Interviewer: What surface of the target does this binder cover?

Designer: A patch of several helices and a short loop on the bacterial mercuric resistance operon regulatory protein, mixing aromatic, aliphatic and charged side chains. All structures and binding effects here are computed predictions, not measurements.

Interviewer: The target sequence is: MDGLTIGKLAKEAALGIETVRFYERQGLITPPPRTESNYRVYPKGEVARLRFIKRAKVLGFTLNEIKELLSLQHDPHSTRTDIKKRTLTKIENITSKIQDLTRIKAALEHLASECNGHGPLAGCPILAALNNSEG

The starting design, a 90-residue minibinder, is: SLAERYRRIFRELAARAMDNPPETKRKLERLKGAVERARRRAAAAGDEAEARRLEDAYDRASDTIVQLEPASENPWFEEELREHLEEEVR

Predicted structure:
């Protein structure tokens, strides 16, 4: 029976052991029973699952969203439509945040355009706007 | 109890975690160490209920440390961290 200790599992997934334990507590991986020596032996397939979680986090999926993707992956009735729908929802969420950041960037660009970058702090239009909390 | 005291200290740290995540992480690492030492003493004394409460406190600190990792370059992790901290402060 070939399996991995949690230390080897974490190393192969390029994660810290505490991160792997966190995912286990959050239900993203299922802990196997302990051996008689009081160690858990994880299937080698858990490396792929951890890499999947890692990649999904890079794309901005939350842990709850990742749980849902993993659940769909193991549901024999799931189709590509289910995965694409979640992906489109994530794209919409990201689009909204980009719009918010774009508005913030534009506000900062306007404040910067009002200041020539020279002279004492007294009269600085950027500090004036921030101090008055006109936001 | 000692578990209750550590949980109060943890909540105070969680409430301020967004103000200085690296400092909070360092303080949580120290808290985690103290909690583990206390858990071992409670287990050795046969106080299984206290040992389980201290194990929960250890796990909460550990999870929060993971969520505070400064290497996250994805802005969406801040929202997830905020939700986690709000639960832990309660």
């Amino acid at each position: 029976m070939d399996g991995l200790t949690i230390g080897k599992l974490a190393k192969e997934a390029a994660l810290g052991i505490e991160t792997v334990r966190f995912y286990e507590r959050q239900g993203l991986i299922t802990p196997p029973p302990r051996t008689e020596s009081n160690y858990r032996v994880y299937p080698k397939g858990e490396v792929a699952r951890l890499r999947f979680i890692k990649r999904a986090k890079v794309l901005g999926f939350t842990l709850n969203e990742i749980k849902e993707l993993l659940s769909l992956q193991h549901d024999p009735h799931s189709t590509r439509t289910d995965i694409k729908k979640r992906t489109l929802t994530k794209i919409e969420n990201i689009t909204s945040k980009i719009q918010d950041l774009t508005r913030i960037k534009a506000a900062l660009e306007h404040l910067a355009s009002e200041c020539n970058g020279h002279g004492p702090l007294a009269g600085c239009p950027i500090l004036a706007a921030l101090n008055n909390s006109e936001g | 109890s000692l578990a209750e005291r550590y949980r109060r200290i943890f909540r105070e740290l969680a409430a301020r975690a967004m103000d200085n995540p690296p400092e909070t992480k360092r303080k949580l690492e120290r808290l985690k160490g103290a909690v583990e030492r206390a858990r071992r003493r409670a287990a050795a004394a046969g106080d299984e209920a206290e040992a389980r409460r201290l194990e929960d406190a250890y796990d909460r600190a550990s999870d929060t440390i993971v969520q505070l990792e400064p290497a996250s370059e994805n802005p969406w992790f801040e929202e997830e961290l905020r939700e986690h901290l709000e639960e832990e402060v309660r």

Each candidate alters the best binder so far, the parent. What does P70W do?

Designer: Pro70, in binder helix 3, has no assignable contacts because the starting design cannot be placed reliably. Predicted affinity rises sharply. Trp70 lies against the target's Phe22, Tyr23, Lys57 and Leu63. Its broad ring probably anchors the binder, and removing proline may also help the helix. This becomes the parent.

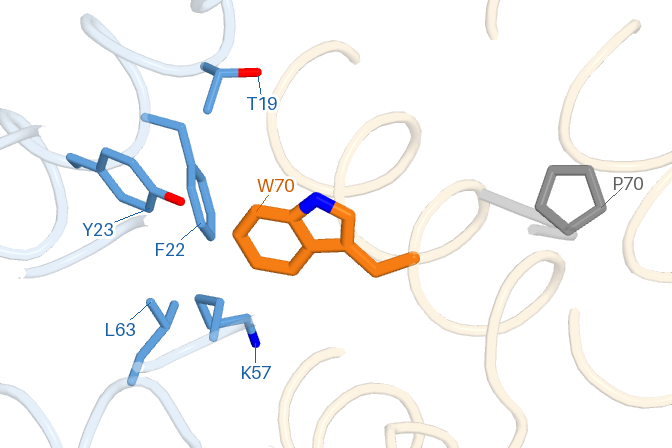
P70W, with the old binder overlaid on the new pose: old side chain gray, new one orange, and target residues, including Phe22, Tyr23 and Leu63, blue. Each close-up shows one of several predicted models, with close polar atoms joined by dashes; the description keeps to bonds found in a majority of the models.

Interviewer: And D59W+D63I?

Designer: Both helix 3 aspartates form salt bridges with target Arg25, and Asp63 also touches target Phe22. Predicted affinity falls steeply, and no reliable pose remains. Removing the charges that complement the arginine is a likely cause.

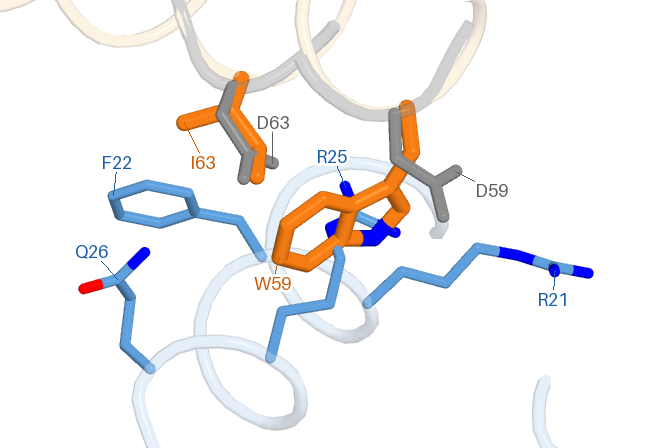
D59W+D63I overlaid on the parent's pose, near target Phe22 and Arg25.

Interviewer: What about W70F+W76D?

Designer: Trp70 has the contacts just described, while Trp76, in helix 4, hydrogen-bonds to the target's Gly60 backbone and touches its Lys90, Asn93, Ile94 and Lys97. Predicted affinity falls. Phe70 keeps the same partners, and Asp76 forms a salt bridge with target Lys97. Both smaller residues probably bury less surface, but their effects cannot be separated.

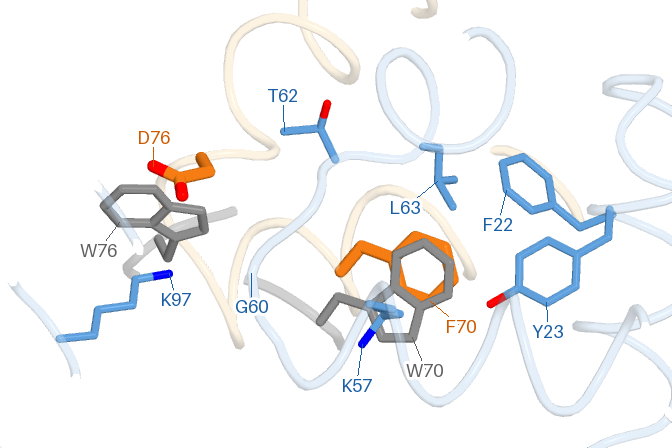
W70F+W76D, with target Phe22, Tyr23, Gly60 and Lys97.

Interviewer: How does V66H+F77A fare?

Designer: Val66, in helix 3, touches target Phe22, and Phe77, in helix 4, meets target Lys57 and Gly60. Predicted affinity rises, and both changes join the parent. His66 spans target Glu18, Thr19 and Phe22, hydrogen-bonding to the threonine, while Ala77 only grazes target Thr62. Binder Lys32 and Tyr58 also pick up Glu18. Wider coverage may explain the gain, though neither change can be credited alone.

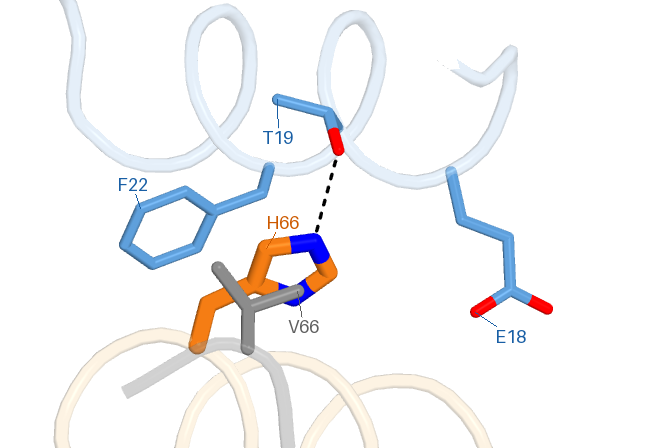
V66H beside target Glu18, Thr19 and Phe22.

Interviewer: What happens with D63E?

Designer: Asp63 rests against target Phe22 and pairs with target Arg25. There is a large fall in predicted affinity. Glu63 keeps the salt bridge and adds a hydrogen bond to target Gln26, while binder Trp70 loses Phe22. The extra length may disturb the fit, but the contacts hardly explain so large a loss.

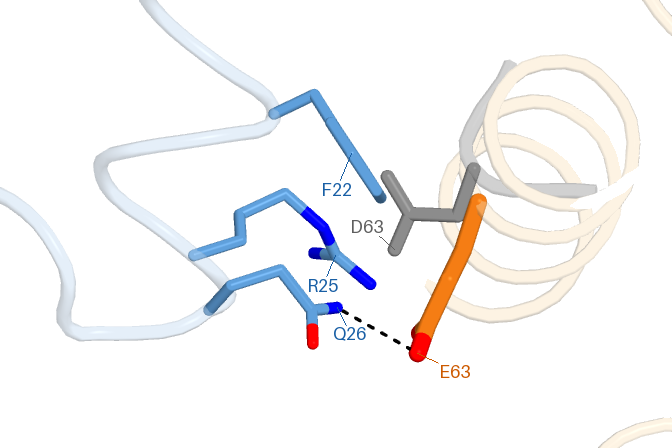
D63E with target Phe22, Arg25 and Gln26.

Interviewer: And D63Y+W70I?

Designer: Asp63 again starts beside target Phe22 and Arg25. Trp70 now nestles among the target's Phe22, Tyr23, Lys57, Thr62, Leu63 and Ile66, hydrogen-bonding to its Phe61 backbone. Predicted affinity falls sharply, and the binder's placement becomes uncertain. Losing a salt bridge and the large ring together is probably too much.

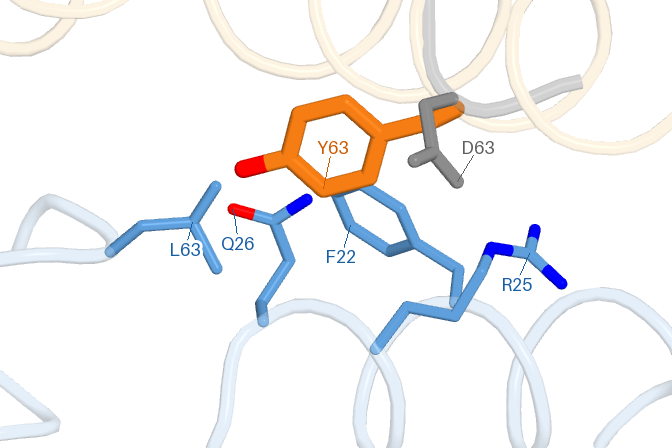
D63Y overlaid on the parent's pose, near target Phe22 and Arg25.

Interviewer: What does E80F do?

Designer: Glu80, in helix 4, hydrogen-bonds to target Thr62 and Asn64, and to the backbone of target Leu63 and Asn64. This candidate's predicted affinity falls a long way, leaving no dependable pose. A carboxylate suits the exposed backbone NH groups at the start of a helix, and phenylalanine presumably cannot stand in for it.

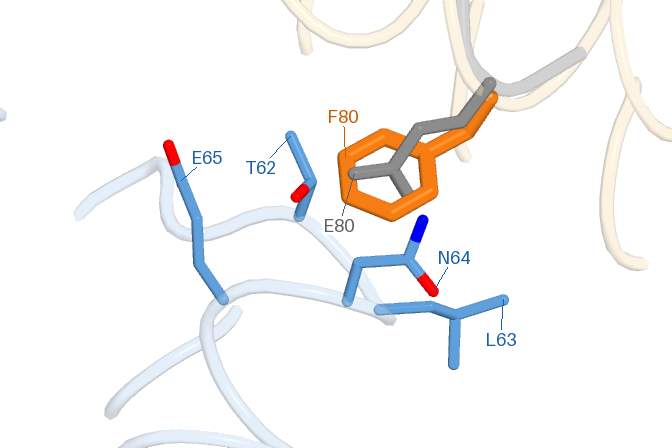
E80F overlaid on the parent's pose, near target Thr62, Leu63 and Asn64.

Interviewer: How about K32Y+D59W?

Designer: Lys32, in helix 2, forms a salt bridge with target Glu18, as Asp59 does with target Arg25. Predicted affinity falls. Tyr32 makes no lasting contact, and Trp59 leans on target Arg21 and Arg25. That packing apparently fails to repay the lost charge pairs.

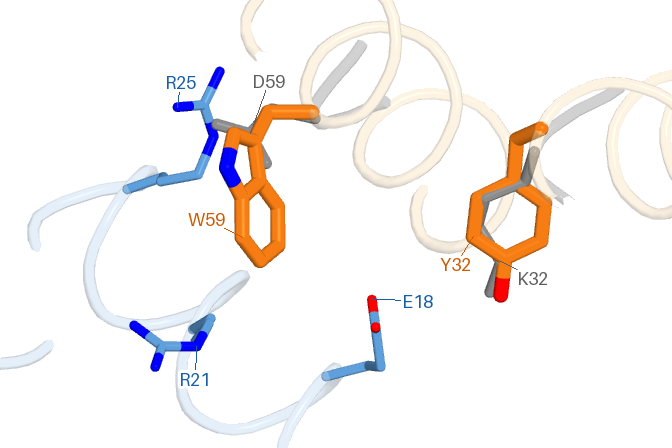
K32Y+D59W with target Glu18, Arg21 and Arg25.

Interviewer: And H66N+Q67F?

Designer: His66 touches target Glu18, Thr19 and Phe22, and its neighbour Gln67 also touches Phe22. Predicted affinity is about unchanged, so the parent stays. Asn66 keeps only Phe22, whereas Phe67 reaches target Phe22, Gln26 and Leu63. A gain may offset a loss, or neither may matter much.

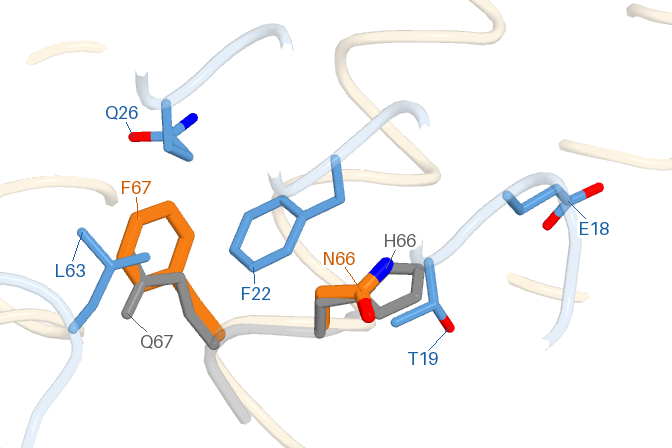
H66N+Q67F with target Thr19, Phe22, Gln26 and Leu63.

Interviewer: What comes of E80I?

Designer: It replaces the glutamate bonded to the target's stretch from Thr62 to Asn64. Predicted affinity falls heavily, and the binder cannot be placed with confidence. Like phenylalanine, isoleucine has a side chain unable to make those hydrogen bonds, which suggests that this site needs polar chemistry.

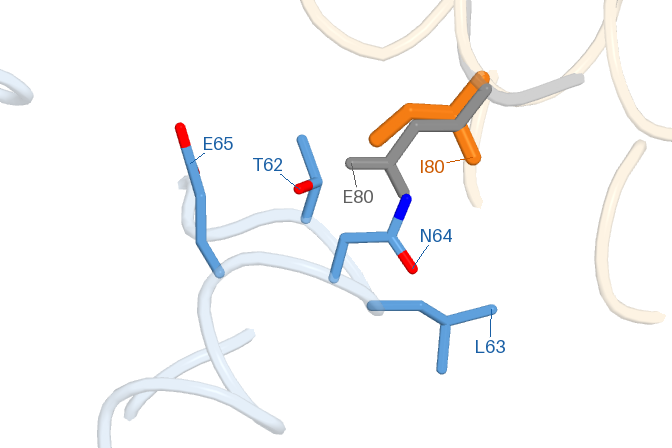
E80I overlaid on the parent's pose, near target Thr62 and Asn64.

Interviewer: What about N74Q+E80Y?

Designer: Asn74, in a binder loop, just brushes target Lys57 and Gly60, while Glu80 holds its hydrogen-bond network. The fall in predicted affinity is large. Gln74 bonds to the Lys57 backbone, but Tyr80 merely rests on target Leu63 and Asn64, and binder Trp76 loses target Ile94. The missing glutamate is the likeliest cause.

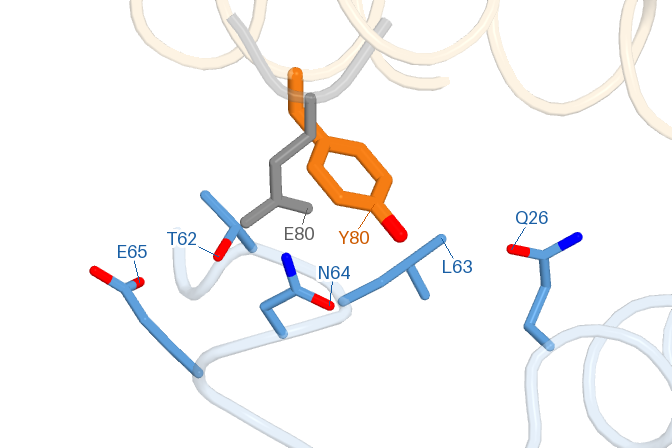
E80Y with target Thr62, Leu63 and Asn64.

Interviewer: How does H66T+W70M do?

Designer: His66 bonds to target Thr19, and Trp70 fills the patch around target Phe22 and Leu63. Predicted affinity falls sharply. Thr66 touches only target Phe22, and Met70 only Phe22 and Tyr23, with no backbone bond. The salt bridges from binder Lys32 and Glu73 go too. Methionine probably cannot replace the broad ring, though threonine may contribute.

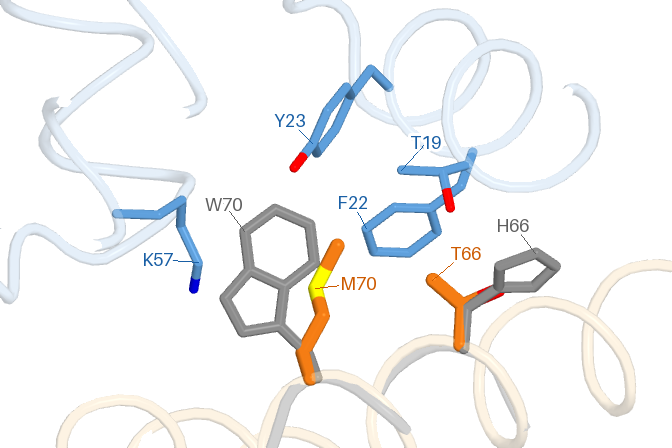
H66T+W70M, with the old binder overlaid on the new pose, near target Thr19, Phe22 and Tyr23.

Interviewer: And Q67Y+E80Y?

Designer: Gln67 contacts target Phe22, and Glu80 engages target Thr62 through Asn64. Here predicted affinity falls. The binder shifts, with Tyr67 still on Phe22 and Tyr80 bonding to the target's Gly60 backbone, while binder Lys32 and His66 let go of target Glu18. The new arrangement seems to compensate only partly for the glutamate.

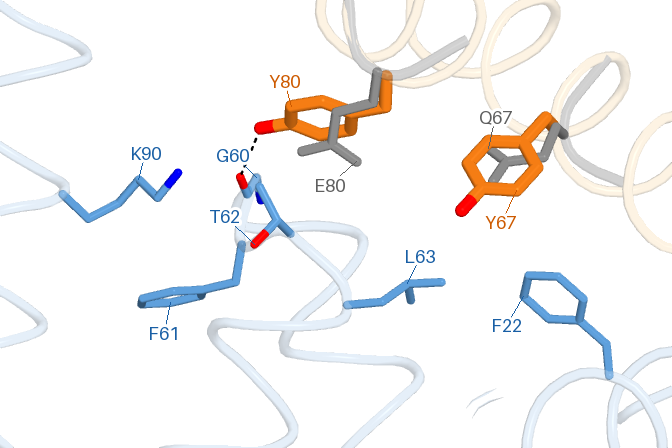
Q67Y+E80Y, with the old binder overlaid on the new pose, near target Phe22, Gly60 and Thr62.

Interviewer: What does Y58A+D63N do?

Designer: Tyr58, in helix 3, hydrogen-bonds to target Glu18, and Asp63 pairs with target Arg25. Predicted affinity falls. Ala58 has no stable contact, Asn63 trades the salt bridge for a hydrogen bond, and binder His66 loses its bond to target Thr19. Either the lost ring or the lost charge could be responsible.

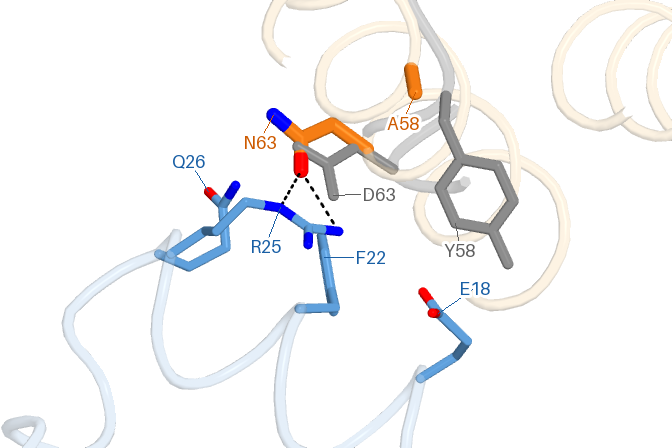
Y58A+D63N with target Glu18, Phe22 and Arg25.

Interviewer: How about S62H?

Designer: Ser62, in helix 3, only skims target Glu18 and Arg25. Predicted affinity falls steeply. His62 presses against Glu18 and bonds to its backbone, but binder Tyr58 and His66 lose their contacts there. The larger side chain probably crowds out its neighbours.

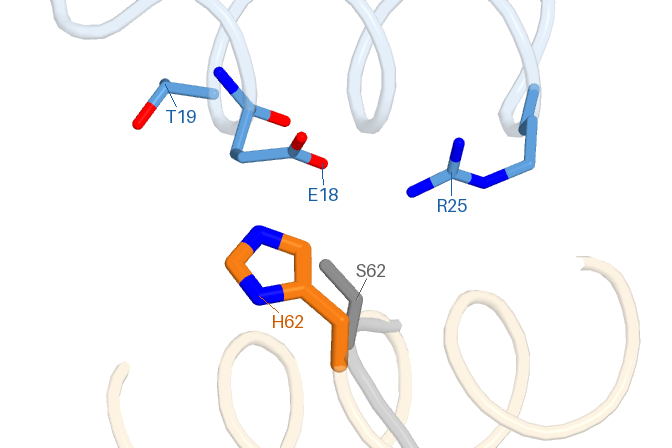
S62H with target Glu18, Thr19 and Arg25.

Interviewer: And H66I+N74D?

Designer: His66 covers target Glu18, Thr19 and Phe22, and Asn74 lies at the fringe of target Lys57 and Gly60. Predicted affinity takes a large fall. Binder Ile66 keeps Glu18 and Phe22 but loses Thr19, and Asp74 makes only glancing contacts. These small differences do not readily explain the result.

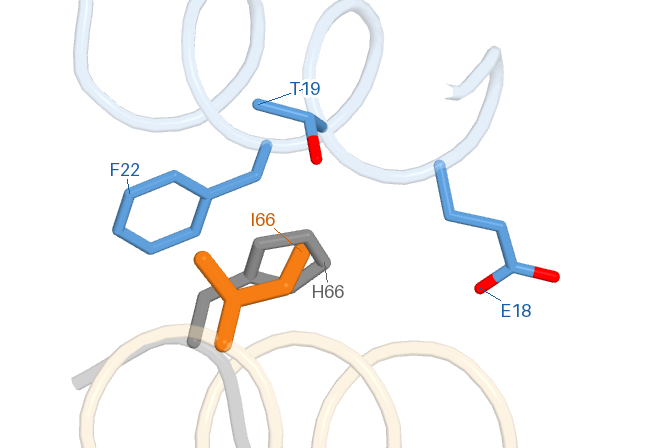
H66I with target Glu18, Thr19 and Phe22.

Interviewer: What happens with H66I+Q67L?

Designer: His66 and Gln67 share target Phe22, with the histidine also reaching target Glu18 and Thr19. Predicted affinity holds roughly level, and the parent stays. Both new side chains touch only Phe22, so the bond to Thr19 appears dispensable here.

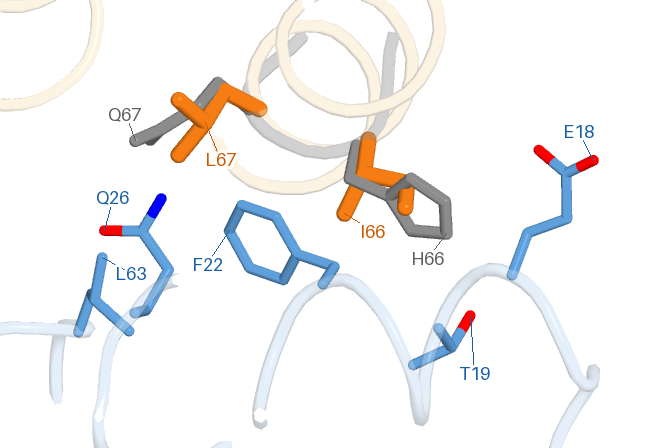
H66I+Q67L with target Thr19, Phe22 and Gln26.

Interviewer: And H66I+E80D?

Designer: His66 bonds to target Thr19, and Glu80 to target Thr62 through Asn64. Predicted affinity falls. Binder Ile66 touches only target Phe22, while Asp80 keeps the hydrogen bonds but no longer lies snugly against Thr62. The shorter acid may fit less well, although it is not changed alone.

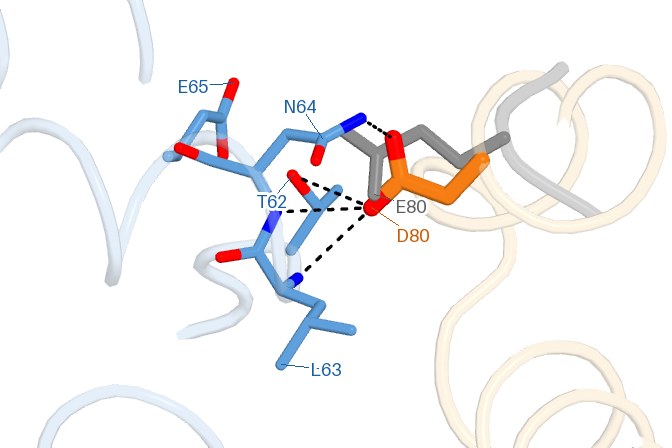
E80D with target Thr62, Leu63 and Asn64.

Interviewer: What about P21L+H66I?

Designer: Pro21, in helix 2, has no persistent target contact, and His66 meets target Glu18, Thr19 and Phe22. Predicted affinity hardly moves, so the parent stays. Leu21 also finds no steady partner, binder Ile66 keeps only Phe22, and binder Trp70 loses Phe22 without evident cost. Isoleucine seems tolerated, which points to N74D, or its combination with H66I, as the cause of that pair's large fall.

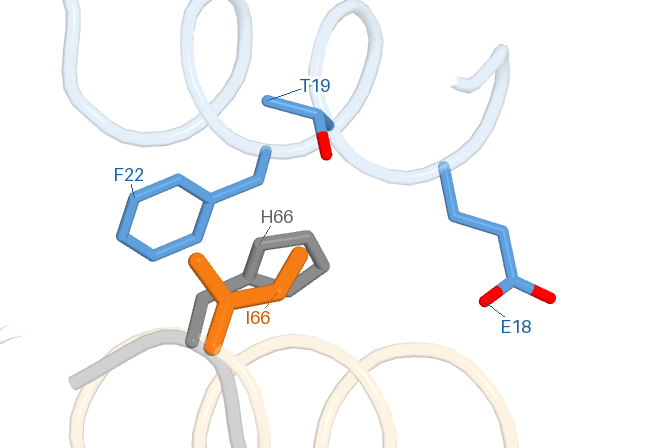
H66I beside target Glu18, Thr19 and Phe22.

Interviewer: Which design comes out best overall?

Designer: The one carrying P70W+V66H+F77A. Its predicted affinity is far above the starting design's, and its interface is modelled with confidence.

Its sequence is: SLAERYRRIFRELAARAMDNPPETKRKLERLKGAVERARRRAAAAGDEAEARRLEDAYDRASDTIHQLEWASENPWAEEELREHLEEEVR

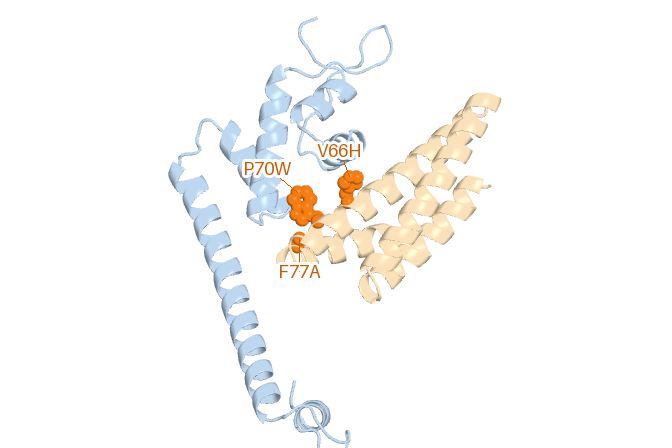
The final complex, target pale blue and binder pale orange, with the side chains from P70W+V66H+F77A as orange spheres.

Interviewer: What does this target want from a binder?

Designer: The predictions favor tryptophan at binder position 70, set among target Phe22, Tyr23 and Leu63 and bonded to the loop backbone. At position 80 they favor glutamate, hydrogen-bonding to target Thr62 through Asn64. Aspartates at 59 and 63 complement target Arg25, and at 63 even glutamate is costly.

Supporting roles are less certain, since the evidence comes from paired changes or contacts alone: binder Lys32 and Tyr58 at target Glu18, binder Glu73 at target Lys57, and binder Trp76 against target Gly60 and Ile94. Binder positions 66 and 67 accept several side chains that keep contact with target Phe22.

The predictions argue against shrinking the tryptophans, replacing the interface acids with hydrophobic residues, adding bulk at binder position 62 and, more tentatively, placing an acid at 74.